# Side-chain edits in a minibinder against a mannose-specific PTS IIA component

A lone phenylalanine is the only aromatic residue in the site examined here, a patch of helix and loop on the mannose-specific IIA component of a Lactobacillaceae phosphotransferase system (PTS).

Target sequence: MLGILVCTHGMAAKGMVNSAEMICGRQTNLRTVAFKNGETLDQLSENIKRQLNSLNSQQGTLILTDIKGGSPFNVLVGIILNNEQYQLITGVNLPMLLEALINRQQDGLIALTKKVLIAGHKGIYHYKFVNSKKLEEEF

Starting minibinder, 72 residues: NDDDEPLSEASERRLRAESRFLMRKVMEDAARRGEAFDADAAMAFIVEPMGDAFPEKQLYRVLRRVVRELQA

This is the structural model for those sequences.
């Protein structure tokens, strides 16, 4: 079973895991890291390493983070650099996390990464109200 | 034109700290693998994901300084 790490600014990762477990039940081999106000990049790095080491990573680990090019992303890239045991996706949302948790027993790391990326995009939907032509004219 | 404007002091500090951290890791990884460090490739690698957060000209300016400092 693939490991999953969710790493975000603040408590977003913990909240998202809480929401996912409401939907698909308690999960093992799943860790979170919060980048807290006042933490240095080295402190964040050590916390990430500690959580990654606590995962069963024999089949690999998928890492989900919030902001492309943000501090958690940059620290994560530095830690996992050139290590095929890891895949990293930014812009984490609940559809992505659910897809990962539901399918990680059936899929290998690369296949799961592709499904999670697709699920994240498909999970974002802009509701269109009646007659989109009239709506466009009002903008 | 707006690409040439100086970063705020806070943005400058953040960019330098994060660039230094990541560039150091890239240098260490190349050394660990017995490979020559390729500064241009490393800078491009770091710039790609940061381009949404910082102007590209400022990214390259800071990264070139970081490389010189780390190689000194």
């Amino acid at each position: 079973m693939l490991g999953i790490l969710v790493c975000t600014h603040g408590m977003a990762a913990k909240g998202m895991v809480n929401s996912a477990e409401m939907i698909c039940g308690r999960q093992t081999n799943l860790r979170t890291v919060a980048f807290k106000n006042g933490e240095t990049l080295d402190q964040l790095s050590e916390n990430i390493k500690r959580q990654l080491n606590s995962l069963n990573s024999q089949q690999g680990t998928l890492i989900l983070t919030d902001i492309k090019g943000g501090s958690p992303f940059n620290v994560l890239v530095g830690i996992i650099l050139n290590n095929e045991q890891y895949q990293l996706i930014t812009g984490v949302n609940l559809p992505m996390l659910l897809e990962a948790l539901i399918n990680r027993q059936q899929d290998g790391l690369i296949a799961l990464t592709k499904k999670v990326l697709i699920a994240g995009h498909k999970g974002i939907y802009h509701y269109k109200f009646v007659n989109s032509k009239k709506l466009e004219e009002e903008f | 034109n707006d690409d040439d404007e100086p970063l705020s002091e806070a943005s400058e500090r953040r960019l330098r700290a994060e660039s230094r951290f990541l560039m150091r890791k890239v240098m260490e990884d190349a050394a660990r693998r017995g490979e020559a460090f390729d500064a241009d490739a490393a800078m491009a690698f770091i710039v790609e994901p940061m381009g949404d957060a910082f102007p590209e000209k400022q990214l390259y300016r800071v990264l070139r300084r970081v490389v010189r400092e780390l190689q000194a």

All structures and changes in binding were computed, not measured. Each step made one edit to the template, meaning the best design up to that point.

## Step 1: Phe21Gln

Versus the starting template, Phe21Gln in binder helix 1 was predicted to bind worse. An aromatic ring gave way to a polar amide, but neither design could be placed reliably on the target, so no contact explained the result.

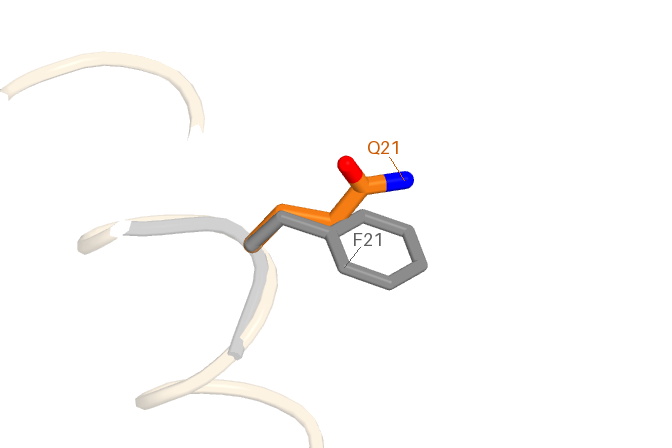
Phe21Gln, with the old binder laid onto the new pose and no target residue near enough to draw; close-ups show old side chains in gray, new ones in orange and target residues in blue. Each close-up shows one of several predicted models, with close polar atoms joined by dashes; the text goes by what most predictions agree on, which may be fewer bonds.

## Step 2: Leu22His

Of the template and the Leu22His variant, the better predicted binder was the template. Histidine made this helix 1 position more polar, but both binding modes were uncertain and the cause could not be traced.

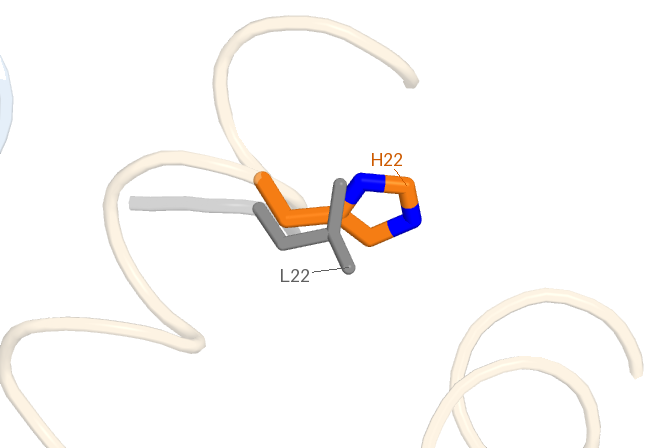
Leu22His, with the old binder laid onto the new pose and no target residue near enough to draw.

## Step 3: Val26Ala

The Val26Ala edit hurt predicted binding. It trimmed a hydrophobic side chain on helix 1, again with no dependable pose from which to read an explanation.

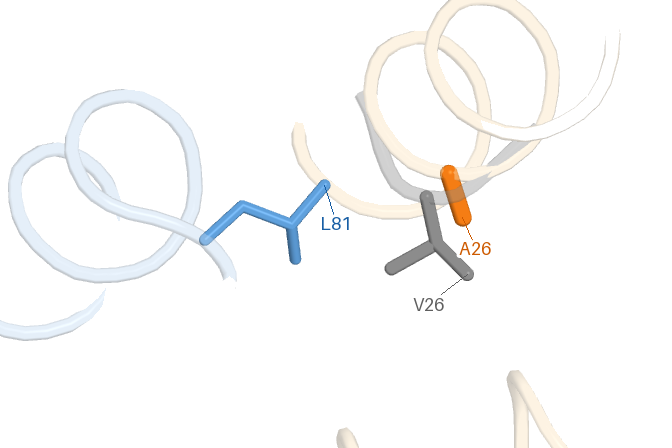
Val26Ala with target Leu81.

## Step 4: Pro49Val

Compared with the template, Pro49Val was predicted to bind far better, and it was carried forward. The binder now took up a defined pose, with Val49 on helix 2 lying against target Phe73 and Val77. Valine probably suited this hydrophobic patch, and it also restored a backbone NH that may have steadied the helix.

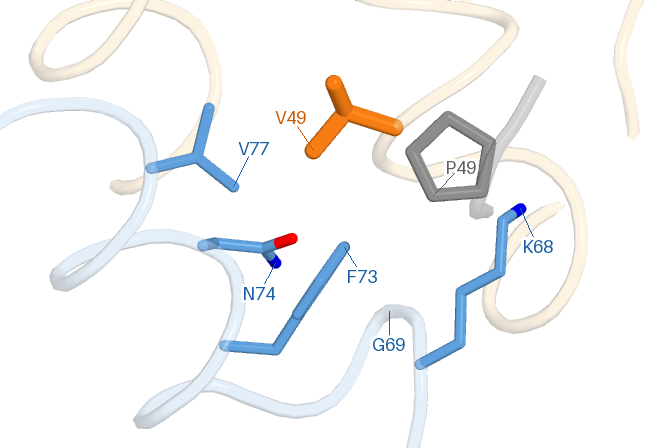
Pro49Val with target Lys68, Gly69, Phe73, Asn74 and Val77.

## Step 5: Arg14Tyr

Between the new template and Arg14Tyr, the prediction favored the template. Arg14 on helix 1 had only grazed target Ser71. Tyrosine formed a hydrogen bond to the backbone of target Gly69, but binder Ala53 lost its packing on that glycine. The new bond apparently did not repay the disturbance at this loop.

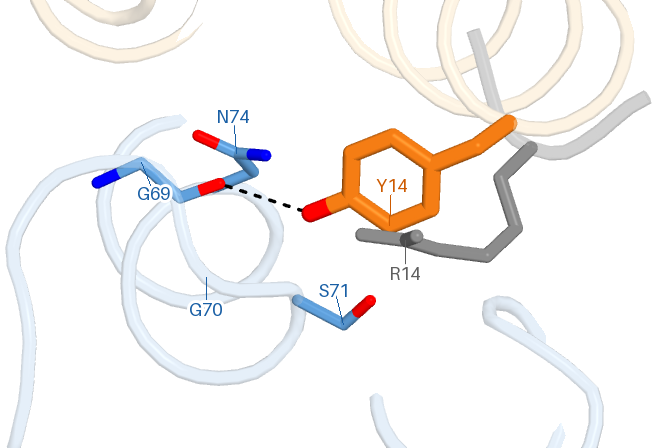
Arg14Tyr with target Gly69, Gly70, Ser71 and Asn74.

## Step 6: Glu18Tyr

The Glu18Tyr edit severely hurt modelled binding. Glu18 on helix 1 had rested against target Leu41 and Ser71 and hydrogen-bonded to Ser71 and Asn74. Tyrosine touched these same residues and bonded to Ser71 and its backbone, but no longer to Asn74.

Binder Glu48 also lost its backbone hydrogen bond to target Lys68, and binder Ala53 left target Gly69. The ring was probably too bulky for this polar spot and eased helix 2 off the loop.

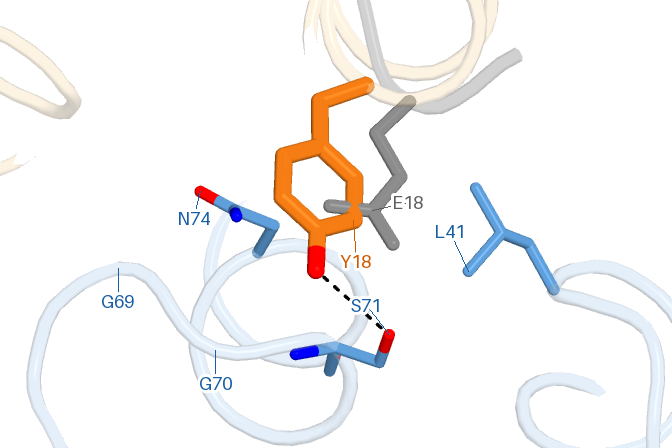
Glu18Tyr with target Leu41, Gly69, Gly70, Ser71 and Asn74.

## Step 7: Asp29Thr

Relative to the template, Asp29Thr was predicted to bind worse. Both helix 1 side chains lay against target Leu81 and Asn82, but only aspartate hydrogen-bonded to Asn82. Binder Phe21 also lost contact with target Ser45. The hydroxyl seemed a poor substitute for a carboxylate as a partner for the target amide.

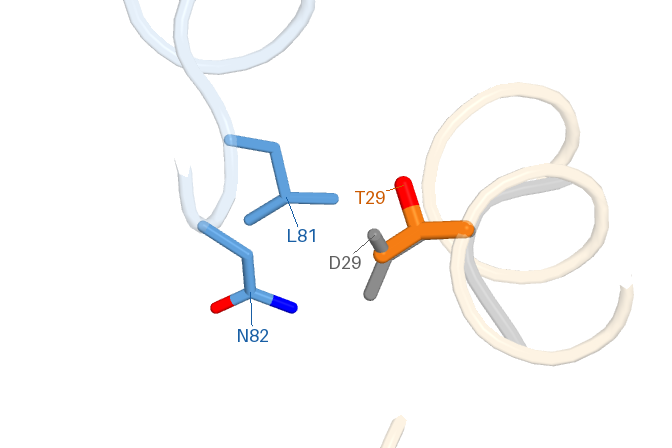
Asp29Thr with target Leu81 and Asn82.

## Step 8: Phe21Trp

Of the template and Phe21Trp, neither was clearly the better predicted binder, so phenylalanine stayed. Phe21 had contacted target Ser45 and Val75. Tryptophan kept these, reached target Leu41 and Gly78, and hydrogen-bonded to Asp42. Binder Leu22, however, lost its packing against target Asn74, which may have offset those gains.

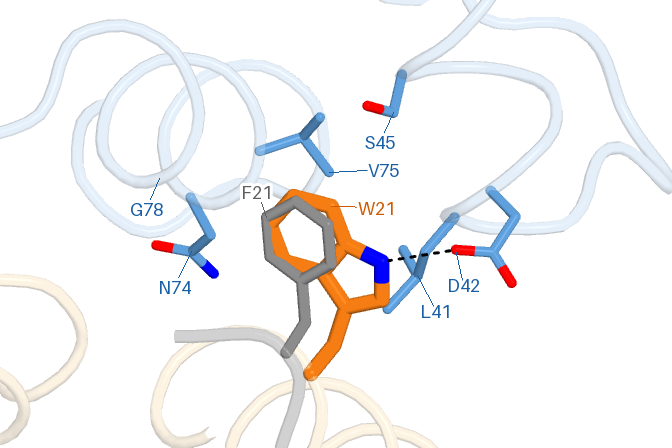
Phe21Trp with target Leu41, Asp42, Ser45, Asn74, Val75 and Gly78.

## Step 9: Asp2Asn

The Asp2Asn edit was neutral for predicted binding and was not retained. This loop position near the binder's N terminus made no persistent target contact in either form, so its charge presumably mattered little.

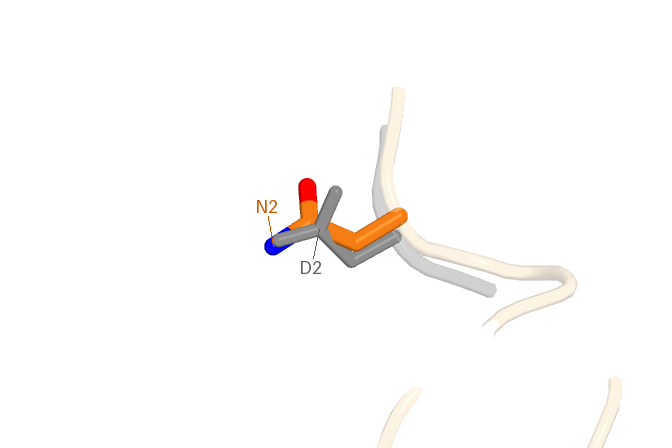
Asp2Asn, with no target residue near enough to draw.

## Step 10: Val49Gln

Against the template, Val49Gln was computed to bind worse. Where valine had packed against target Phe73 and Val77, glutamine only brushed them, along with Lys68, Gly69 and Asn74. Binder Leu22 also lost its packing on target Asn74. Since glutamine is well suited to helices, this suggested that valine offered hydrophobic fit beyond the mere removal of proline.

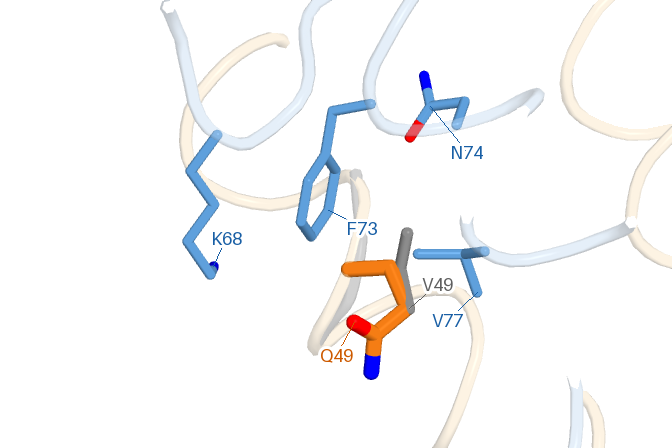
Val49Gln with target Lys68, Phe73, Asn74 and Val77.

## Step 11: Leu22Gln

Of the template and Leu22Gln, the template was by far the better predicted binder. Leu22 had sat against target Asn74 and Val77, whereas the variant could no longer be positioned with confidence. A polar amide probably could not replace leucine's nonpolar surface, a reading consistent with the earlier histidine result.

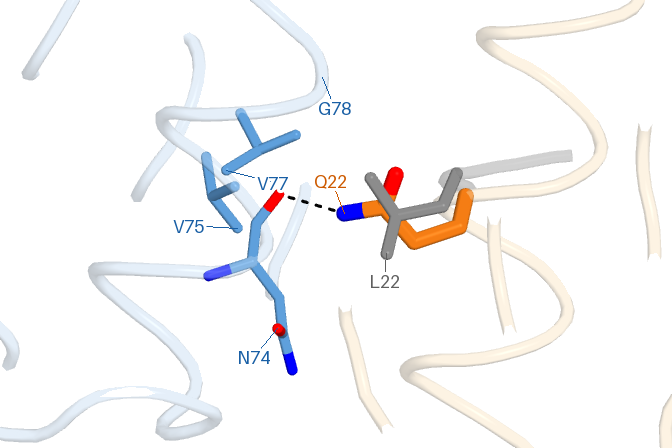
Leu22Gln with target Asn74, Val75, Val77 and Gly78.

## Step 12: Asp52Trp

The Asp52Trp edit weakened predicted binding. Asp52 on helix 2 had both touched target Lys68 and formed a salt bridge with it. Tryptophan kept the packing alone, suggesting that charge pairing was worth more here than a large ring.

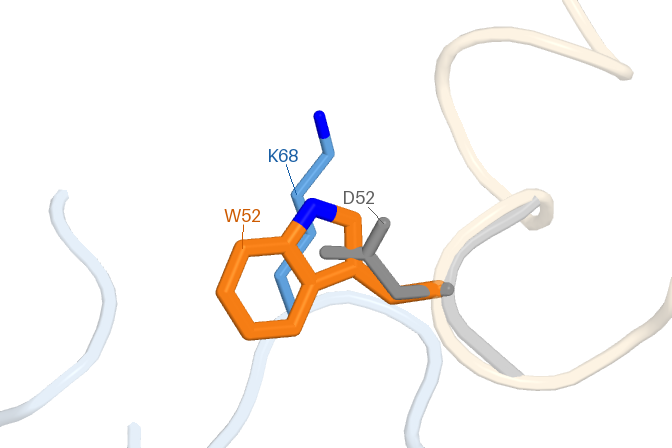
Asp52Trp with target Lys68.

## Step 13: Glu18Asp

Versus the template, Glu18Asp was predicted to bind better, and it was carried forward alongside Pro49Val. Aspartate preserved the packing on target Leu41 and Ser71 and the hydrogen bonds to Ser71 and Asn74. In addition, binder Met50 came to rest on target Asn74. Shortening the acid by a methylene may have let helix 2 settle closer, the converse of what tyrosine appeared to do.

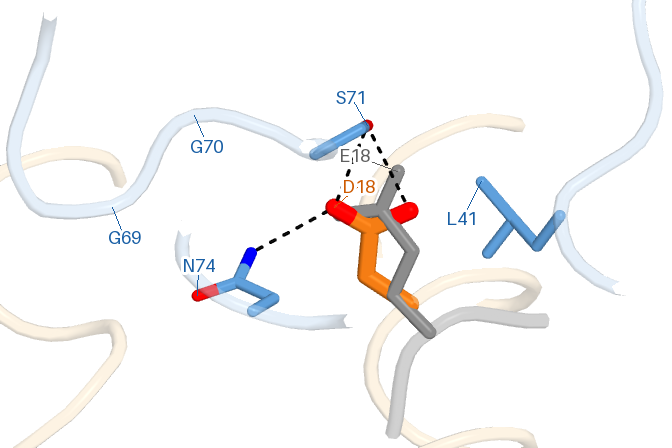
Glu18Asp with target Leu41, Gly69, Gly70, Ser71 and Asn74.

## Step 14: Asp29Arg

Between the updated template and Asp29Arg, the better modelled binder was the template. Arginine retained contact with target Leu81 and a hydrogen bond to Asn82, but no longer packed against Asn82. Threonine had kept that packing and lost the bond, so aspartate's advantage may have lain in supplying both.

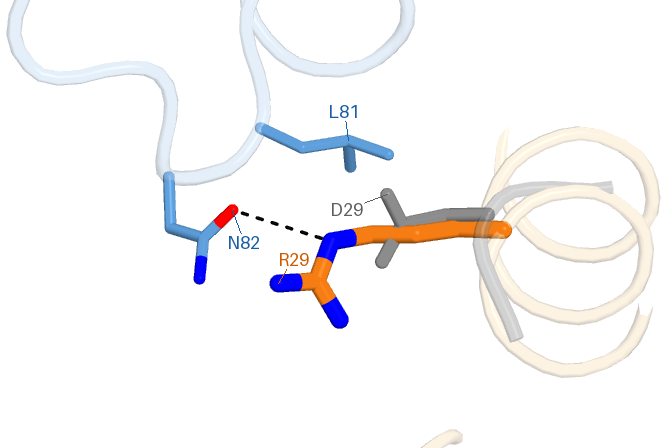
Asp29Arg with target Leu81 and Asn82.

## Step 15: Arg24Glu

The Arg24Glu edit left predicted binding about the same and was not adopted. Arg24 on helix 1 had formed a salt bridge with target Asp42, while glutamate made no lasting target contact. That bridge apparently contributed little, perhaps because water competed for the charges.

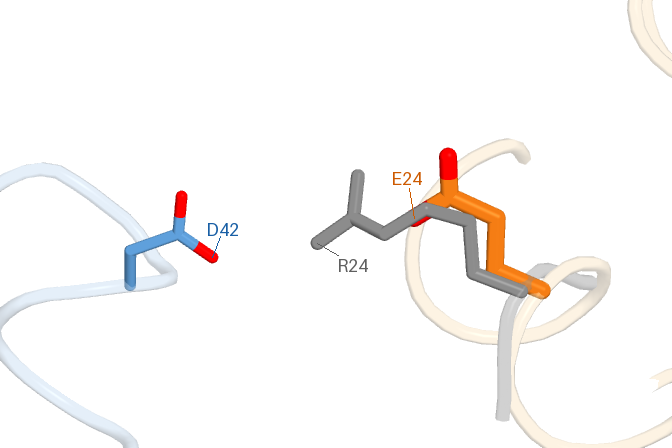
Arg24Glu with target Asp42.

## Step 16: Phe21Val

Compared with the template, Phe21Val was predicted to bind far worse. In this template Phe21 spanned target Leu41, Ser45 and Val75, but valine reached only Leu41. Binder Asp18 also lost its packing on target Leu41, and binder Arg24 its bridge to target Asp42. With tryptophan tolerated and glutamine disfavored, the position appeared to need a large aromatic surface.

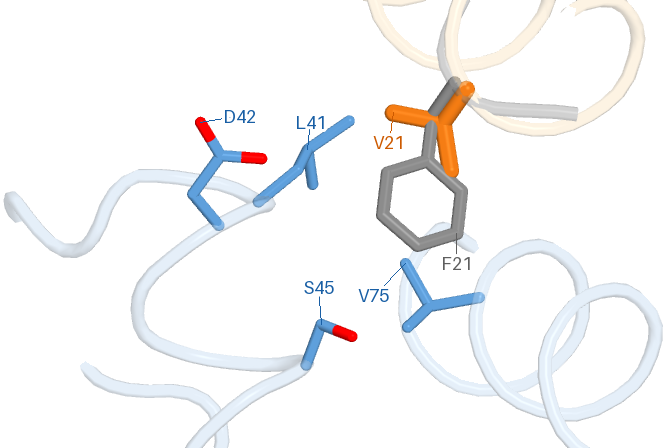
Phe21Val with target Leu41, Asp42, Ser45 and Val75.

## Step 17: Arg33Tyr

Of the template and Arg33Tyr, the template was expected to bind better. Arg33 on helix 1 had only skimmed target Asn82, and tyrosine held no stable contact. Binder Asp29 lost its hydrogen bond to target Asn82, so the cost was plausibly indirect.

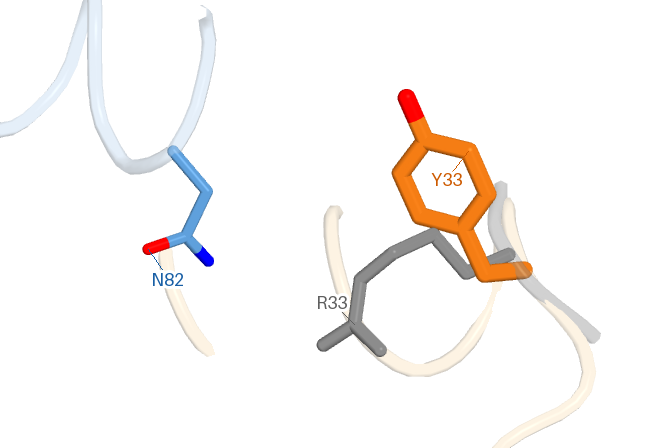
Arg33Tyr with target Asn82.

## The final design: Glu18Asp/Pro49Val

The best design overall was Glu18Asp/Pro49Val. It was predicted to bind far better than the starting minibinder, and its interface was modelled with confidence.

Final sequence: NDDDEPLSEASERRLRADSRFLMRKVMEDAARRGEAFDADAAMAFIVEVMGDAFPEKQLYRVLRRVVRELQA

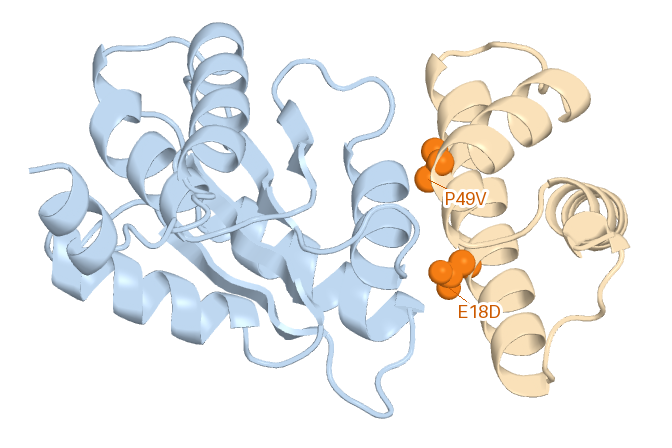
The whole final complex, with the target in pale blue, the binder in pale orange and the Glu18Asp/Pro49Val side chains as orange spheres.

## What the predictions favored for this target

The predictions favored a hydrophobic core built from two binder helices. It called for valine at binder position 49 against target Phe73 and Val77, leucine at 22 against target Asn74 and Val77, and a large aromatic residue at 21 across target Leu41, Ser45 and Val75.

Around this core, short acidic side chains were preferred. Binder Asp18 hydrogen-bonded to target Ser71 and Asn74, binder Asp29 packed and bonded with target Asn82, and binder Asp52 paired with target Lys68. The salt bridge from binder Arg24 appeared dispensable.

Other contacts came from positions that were never edited, so their preferences remained untested. Binder Phe45 covered target Val77 and Leu81, while binder Glu48, Met50 and Ala53 met target Lys68, Asn74 and Gly69, respectively. Binder Lys25 lay on target Gly78, close to the like charge of target Lys49.

On the binder, the predictions disfavored polar replacements at 21, 22 and 49, proline at 49, and smaller side chains at 21 and 26. They also went against giving up aspartate at 29 or 52, and against tyrosine at 14, 18 or 33, where the ring each time came at the cost of contacts made by other binder residues.